# Designing an antibody Fv against gamma-glutamylcyclotransferase

Target, from Alphaproteobacteria bacterium: MPRARVTQQNRPAKLYFAYGSNMHMPSMRIRCPRARLLSTAMLSDWEFFINTQGYASIRPVDDQEVHGALWTIGPREEAALNLYEDIADQLYLRVTVNVISSRETYRDVLTYVATNRRPGRPRAGYMPLVHESAEQLDLPEGYRDFLRTWD

Starting heavy (HC) and light (LC) chains, each numbered sequentially: VH: EVQLVESGGGLVQPGGSLRLSCAASGFDLDDYDMHWVRQAPGKGLEWVAYIRVEWDFMSYADSVKGRFTISADTSKNTAYLQMNSLRAEDTAVYYCAREGSYYDSDSGTYYYGGLDYWGQGTLVTVSS VL: DIQMTQSPSSLSASVGDRVTITCRASQSIINDLAWYQQKPGKAPKLLIYSASSLQSGVPSRFSGSRSGTDFTLTISSLQPEDFATYYCQQYYTIPVTFGQGTKVEIK

Structure prediction before any mutation:
Amino acid sequence: MPRARVTQQNRPAKLYFAYGSNMHMPSMRIRCPRARLLSTAMLSDWEFFINTQGYASIRPVDDQEVHGALWTIGPREEAALNLYEDIADQLYLRVTVNVISSRETYRDVLTYVATNRRPGRPRAGYMPLVHESAEQLDLPEGYRDFLRTWD
Amino acid sequence: EVQLVESGGGLVQPGGSLRLSCAASGFDLDDYDMHWVRQAPGKGLEWVAYIRVEWDFMSYADSVKGRFTISADTSKNTAYLQMNSLRAEDTAVYYCAREGSYYDSDSGTYYYGGLDYWGQGTLVTVSS
Amino acid sequence: DIQMTQSPSSLSASVGDRVTITCRASQSIINDLAWYQQKPGKAPKLLIYSASSLQSGVPSRFSGSRSGTDFTLTISSLQPEDFATYYCQQYYTIPVTFGQGTKVEIK
């Protein structure tokens, strides 16, 4: 079987910031097999939370930060992510943010923010996945401790 | 048969420029990531740059950022490395290489990685 | 950036010996590790991808394994044609990085 590509037309890459389940390398390789991890990154003045539906999101909060994975993706990967995040039913909204790696600031980076902004509890099995991913990516220890407050 | 042939190496003065070519056959450049890797005389391998042609995405080693540009011409099935502001430490054999893709029957998915085909290399010497 | 540290930098062995080369990553790279063989004056040749998967056409005496961030290339019975320099390479993140190489000399 050839590489999973249905068109021969070149399309520019986008950058995508993942802070939840899409930090998980095995899941992301299934969902977006051609996505490539560029680095870890940090989003200033935002905070991770779990909403009342049990889904992870982020919200603007001064002096807080979100750490995650910065992915390069193409149009097929973006379409797959839009389906996964259920954009059509407005479970998540597409947002652009600026994120910082150890080397530089990346502007106009795609991320997804849940429409439900009320804090709640995670679905069973969700936070263990996030913790495994954060450890694998070697995210800062203080941030990993913060994520455990959502168990 | 997959084949990669580099050309364009030679002797150049410090501050000069060269353009290397990597002519590919047996596969389409827009289906694979293409890399440049260099090797200074008696030294190890150093990654220089790669291009994913389909996405027009390029990335560079810090040692060459701002001086080198990787590109491709899909109509000629050829990748290029434009080297500007050359320095003595850029002296090396320059290889182009293709990043492979592999089907894993156990998981039923494709994995990407590893440079499965390499050209013969082209020598760049930067000397007064 | 992820540093790849190979050991030993060189070794001498006899035909028929079992040879082990190690490569340590400075952080977890899962299985995104390749091994290459390079003979003098030639381009590198891919031996192993995904830490342990043997590239097509490579003799079965070559194998790779992983324990955490430590990766091992093993040649079960060294042959005269195995005189070469060996490199590991991670492709987990950009920039892609190589180990410094291990030269294998046959006594």

All structures and outcomes here are computed rather than measured, with each effect judged by comparing predicted interfaces.

## Round 1: tyrosine in place of HC Arg52, arginine in place of HC Tyr110

What happens when CDR-H2 and CDR-H3 change together?

Prediction: The pair ranks far worse than the starting design, which remains the working design. Originally, HC Arg52 hydrogen-bonds to the backbone of target Arg34, while HC Tyr110 only grazes target Pro2. The variant cannot be placed reliably, and the substitutions' effects cannot be separated.

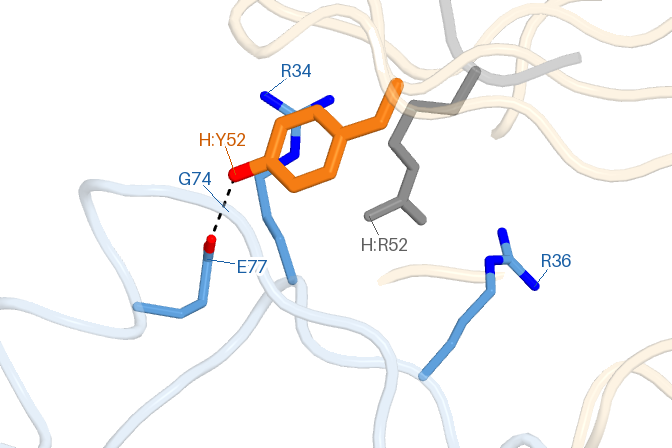
Tyrosine in place of HC Arg52 near target Arg34 and Arg36, with the old side chain gray, the new orange and target residues blue. Dashes in these pictures mark polar contacts in a single prediction; the discussion ignores those that don't recur across predictions.

## Round 2: tryptophan in place of HC Glu99

How does an aromatic ring fare at this CDR-H3 position?

Prediction: Binding is predicted to weaken greatly, so HC Glu99 stays. Its carboxylate forms a salt bridge with target Arg36, which bulky, uncharged tryptophan cannot reproduce. That probably matters, although the variant yields no trustworthy structure to inspect.

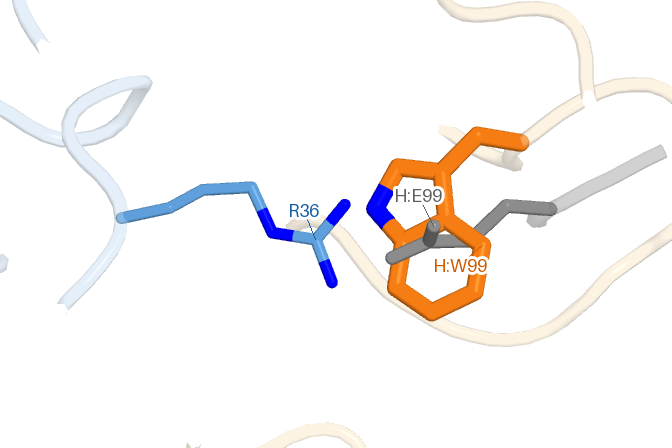
Tryptophan in place of HC Glu99, with target Arg36.

## Round 3: glutamate in place of HC Asp30

What does a longer acid do in CDR-H1?

Prediction: The substitution is predicted to be neutral and is not kept. Aspartate pairs with target Arg5, whereas glutamate finds no lasting partner. Elsewhere, HC Thr109 gains contact with target Ile30, while HC Asp31 and Asp62 lose bonds to target Arg3 and Arg103, respectively. The Arg5 pairing appears dispensable.

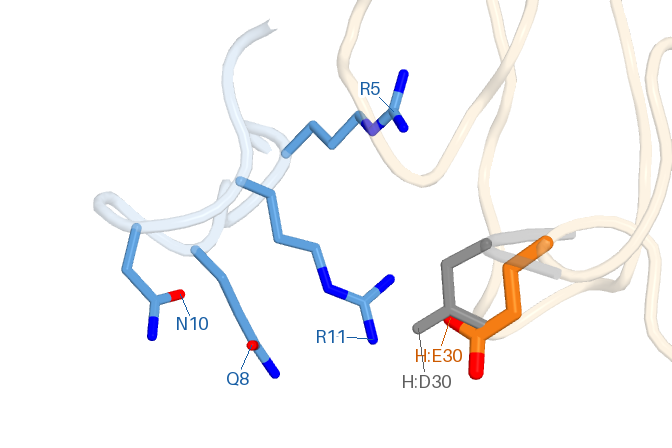
Glutamate in place of HC Asp30, with target Arg5, Gln8, Asn10 and Arg11.

## Round 4: tryptophan in place of HC Arg52

How does a large ring compare with arginine in CDR-H2?

Prediction: It is far inferior by the score and is dropped. Tryptophan removes a positive charge near target Arg34 and Arg36, yet no dependable binding arrangement emerges. Its rigid ring may be unable to reach the backbone as arginine does.

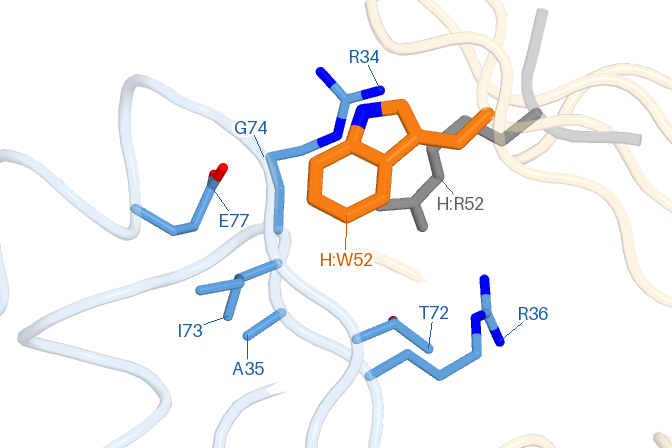
Tryptophan in place of HC Arg52, with target Arg34, Arg36, Thr72 and Glu77.

## Round 5: aspartate in place of HC Arg52

What does reversing this charge do?

Prediction: The variant is predicted to bind much more weakly, and HC Arg52 stays. An acid looks attractive beside target Arg34 and Arg36, but the modelled placement is again uncertain. Across the replacements tried, arginine's reach and backbone hydrogen bond seem to outweigh any repulsion.

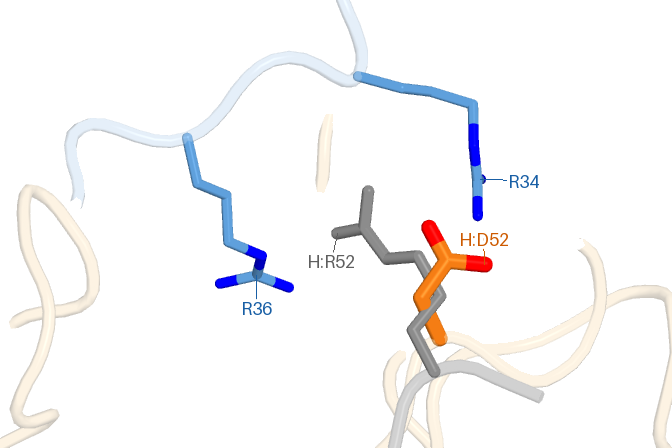
Aspartate in place of HC Arg52, with target Arg34 and Arg36.

## Round 6: glutamate in place of HC Phe57, phenylalanine in place of HC Tyr110

What follows from adding an acid to CDR-H2 and removing a CDR-H3 hydroxyl?

Prediction: The combination is predicted to be strongly deleterious and is discarded. HC Phe57 rests against target Ala13 and Thr72, while HC Tyr110 has only a glancing contact. Glutamate may suit that largely nonpolar patch poorly, but the variant has no reliable placement and neither substitution is isolated.

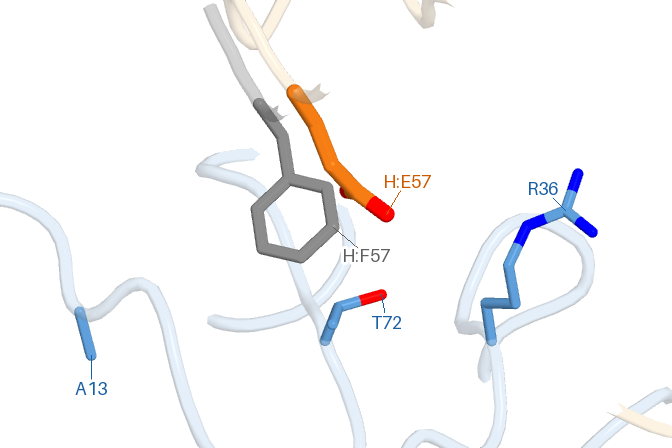
Glutamate in place of HC Phe57, with target Ala13, Arg36 and Thr72.

## Round 7: glycine in place of LC Ile94

What does removing this CDR-L3 side chain do?

Prediction: It is predicted to strengthen binding, and this becomes the working design. Isoleucine leans on target Leu38, whereas glycine makes a backbone-to-backbone hydrogen bond with it, perhaps because the loop can bend more freely. As the binder shifts, HC Phe57 reaches target Leu38 and LC Thr93 bonds to the backbone of target Ser39, although HC Trp55 loses target Ala13.

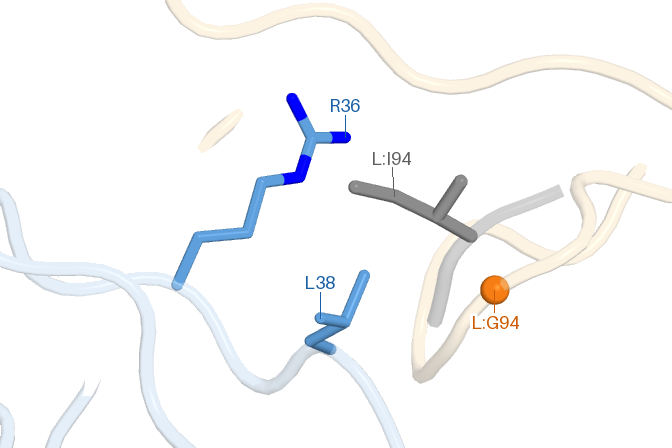
Glycine in place of LC Ile94, with target Arg36 and Leu38.

## Round 8: leucine in place of LC Tyr92

How does an aliphatic side chain compare with a ring in CDR-L3?

Prediction: Leucine ranks far better and joins the working design. Both residues touch target Met25 and Leu37, but smaller, nonpolar leucine may settle more easily against them. The binder moves again: HC Trp55 and Phe57 regain target Ala13, and LC Gly94 switches its backbone bond from target Leu38 to Leu37. The gain may come from this overall fit.

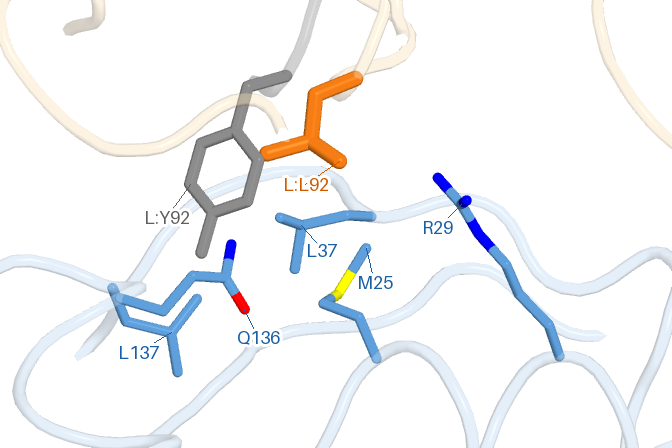
Leucine in place of LC Tyr92, with target Met25, Leu37 and Gln136.

## Round 9: alanine in place of LC Gly94

What difference does a methyl group make here?

Prediction: The design is predicted to bind far more weakly, so glycine stays. The backbone bond to target Leu37 disappears, and alanine merely brushes target Leu38. With the binder repositioned, LC Ser28 and Thr93 lose backbone bonds to target Gln136 and Arg36, respectively. Even a small side chain seems to upset the loop's alignment.

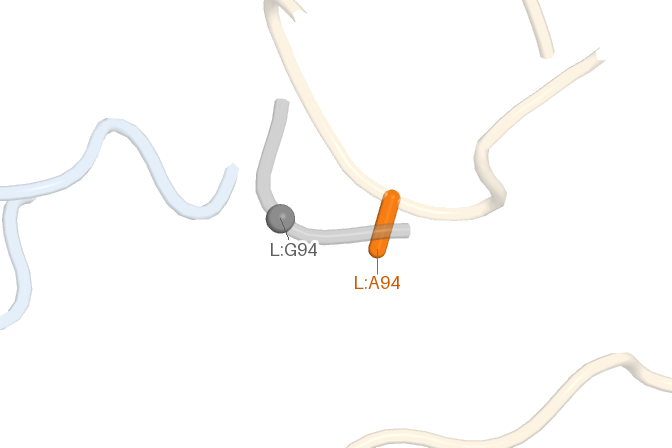
Alanine in place of LC Gly94, with the old binder overlaid on the new pose and no target residue near enough to draw.

## Round 10: phenylalanine in place of HC Trp55

How does a smaller aromatic perform in CDR-H2?

Prediction: It is much inferior by the score, and tryptophan is retained. HC Trp55 covers target Ala13, Arg34, Thr72, Ile73, Gly74 and Glu77, and bonds backbone to backbone with Ala13. Phenylalanine keeps only Arg34, Ile73 and Glu77, and the binder shifts. This patch apparently needs the broader ring.

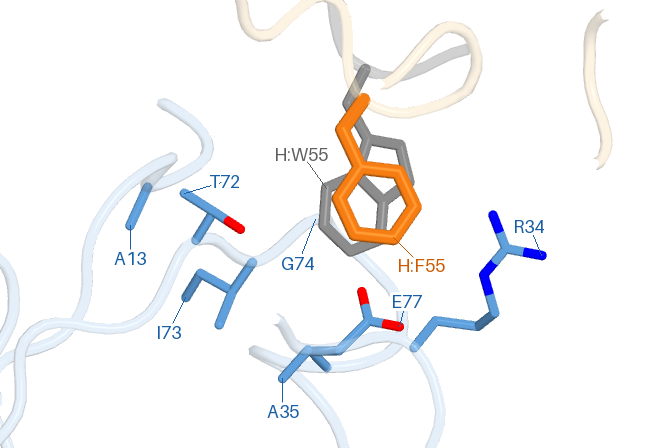
Phenylalanine in place of HC Trp55, with target Ala13, Arg34, Thr72, Ile73 and Glu77.

## Round 11: phenylalanine in place of HC Tyr110

What does removing this CDR-H3 hydroxyl do on its own?

Prediction: The variant ranks about the same, leaving the working design unchanged. Tyrosine now lies against target Pro33 and Arg34, and phenylalanine keeps Pro33. The hydroxyl seems unimportant, which points toward glutamate at HC position 57 as the problem in round 6, although that background differed.

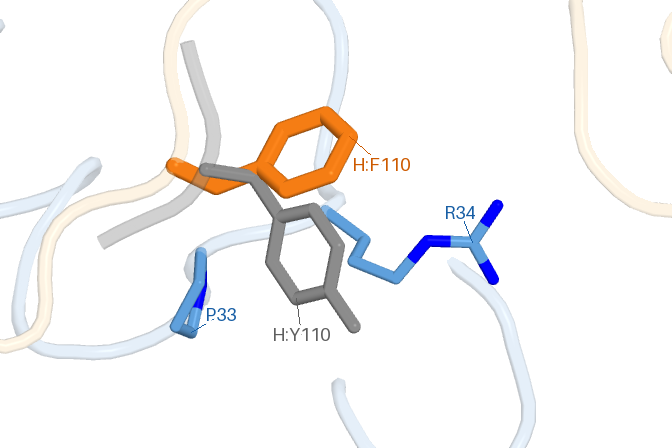
Phenylalanine in place of HC Tyr110, with target Pro33 and Arg34.

## Round 12: serine in place of HC Gly113, isoleucine in place of LC Leu92

What comes of modest changes to both CDR3 loops?

Prediction: Together they are predicted to be beneficial, and both enter the working design. Neither residue at HC position 113 holds a steady target contact. LC Ile92 keeps target Met25 but gives up Leu37. These contacts do not explain the gain, and neither substitution can be credited alone.

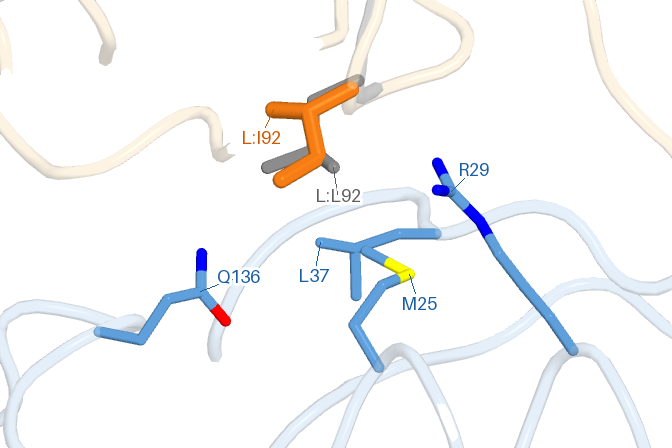
Isoleucine in place of LC Leu92, with target Met25, Arg29, Leu37 and Gln136.

## Round 13: leucine in place of LC Ile92, isoleucine in place of LC Gly94

How do these earlier CDR-L3 residues fare together?

Prediction: The pair ranks far worse and is set aside. Leucine recovers target Leu37, while isoleucine trades glycine's backbone bond for packing against target Arg36 and Leu38. LC Gln27, Ser28 and Thr93 also lose hydrogen bonds. Earlier rounds make losing glycine the likelier cause, though it is not isolated here.

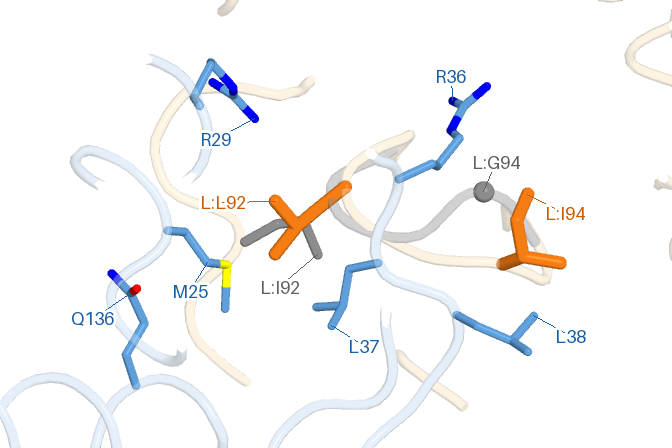
Leucine in place of LC Ile92 and isoleucine in place of LC Gly94, with target Met25, Arg36, Leu37 and Leu38.

## Round 14: asparagine in place of LC Gly94

How does a polar side chain behave at this position?

Prediction: Asparagine is predicted to weaken binding, so glycine remains. Asparagine contacts target Leu38 and bonds to its backbone instead of Leu37's. LC Tyr91 and Thr93 lose their backbone bonds to target Arg36. As with alanine and isoleucine, a side chain seems to prevent the preferred alignment.

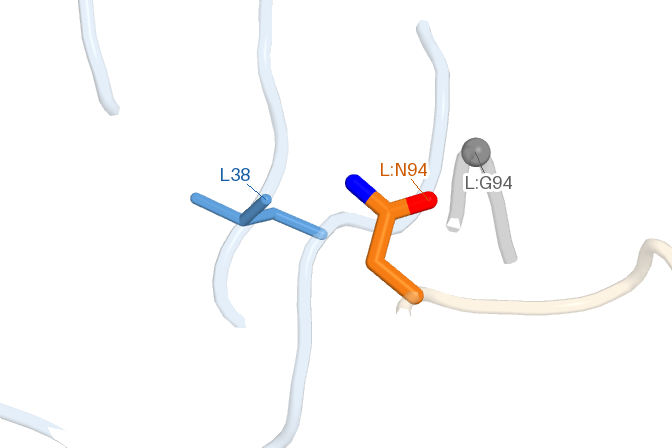
Asparagine in place of LC Gly94 beside target Leu38, with the old binder overlaid on the new pose.

## What this target wants from a binder

The best design comes from round 12 and carries HC Ser113, LC Ile92 and LC Gly94. It ranks far better than the start, and its interface is predicted with confidence.

Its sequence: VH: EVQLVESGGGLVQPGGSLRLSCAASGFDLDDYDMHWVRQAPGKGLEWVAYIRVEWDFMSYADSVKGRFTISADTSKNTAYLQMNSLRAEDTAVYYCAREGSYYDSDSGTYYYSGLDYWGQGTLVTVSS VL: DIQMTQSPSSLSASVGDRVTITCRASQSIINDLAWYQQKPGKAPKLLIYSASSLQSGVPSRFSGSRSGTDFTLTISSLQPEDFATYYCQQYITGPVTFGQGTKVEIK

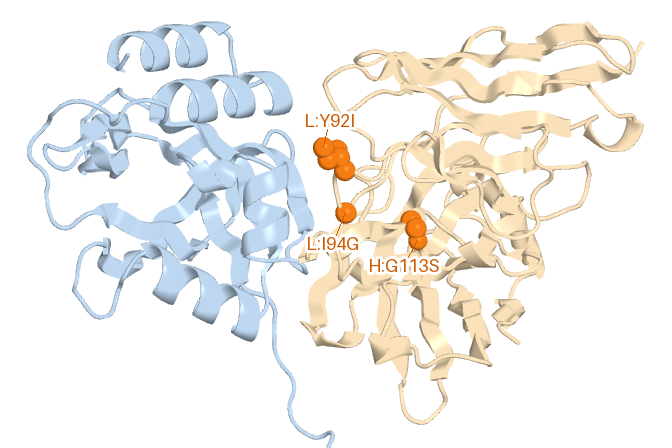
The whole final complex, with the target pale blue, the binder pale orange and side chains that differ from the start as orange spheres.

The predictions favor acids facing the target's arginines, notably HC Glu99 at target Arg36. HC Asp33, HC Glu54 and LC Asp32 also form salt bridges, though they are untested. HC Arg52 is favored despite its charge, probably for its bond to the target backbone. The patch around target Ala13 and Thr72 suits the broad ring of HC Trp55 and probably HC Phe57.

In CDR-L3, the predictions favor leucine or isoleucine at position 92 against target Met25, and glycine at 94, where the loop's backbone bonds along target Arg36 and Leu37. HC positions 30 and 110 tolerate the conservative changes tried. The predictions argue against replacing HC Arg52 or Glu99, shrinking HC Trp55, or adding a side chain at LC position 94.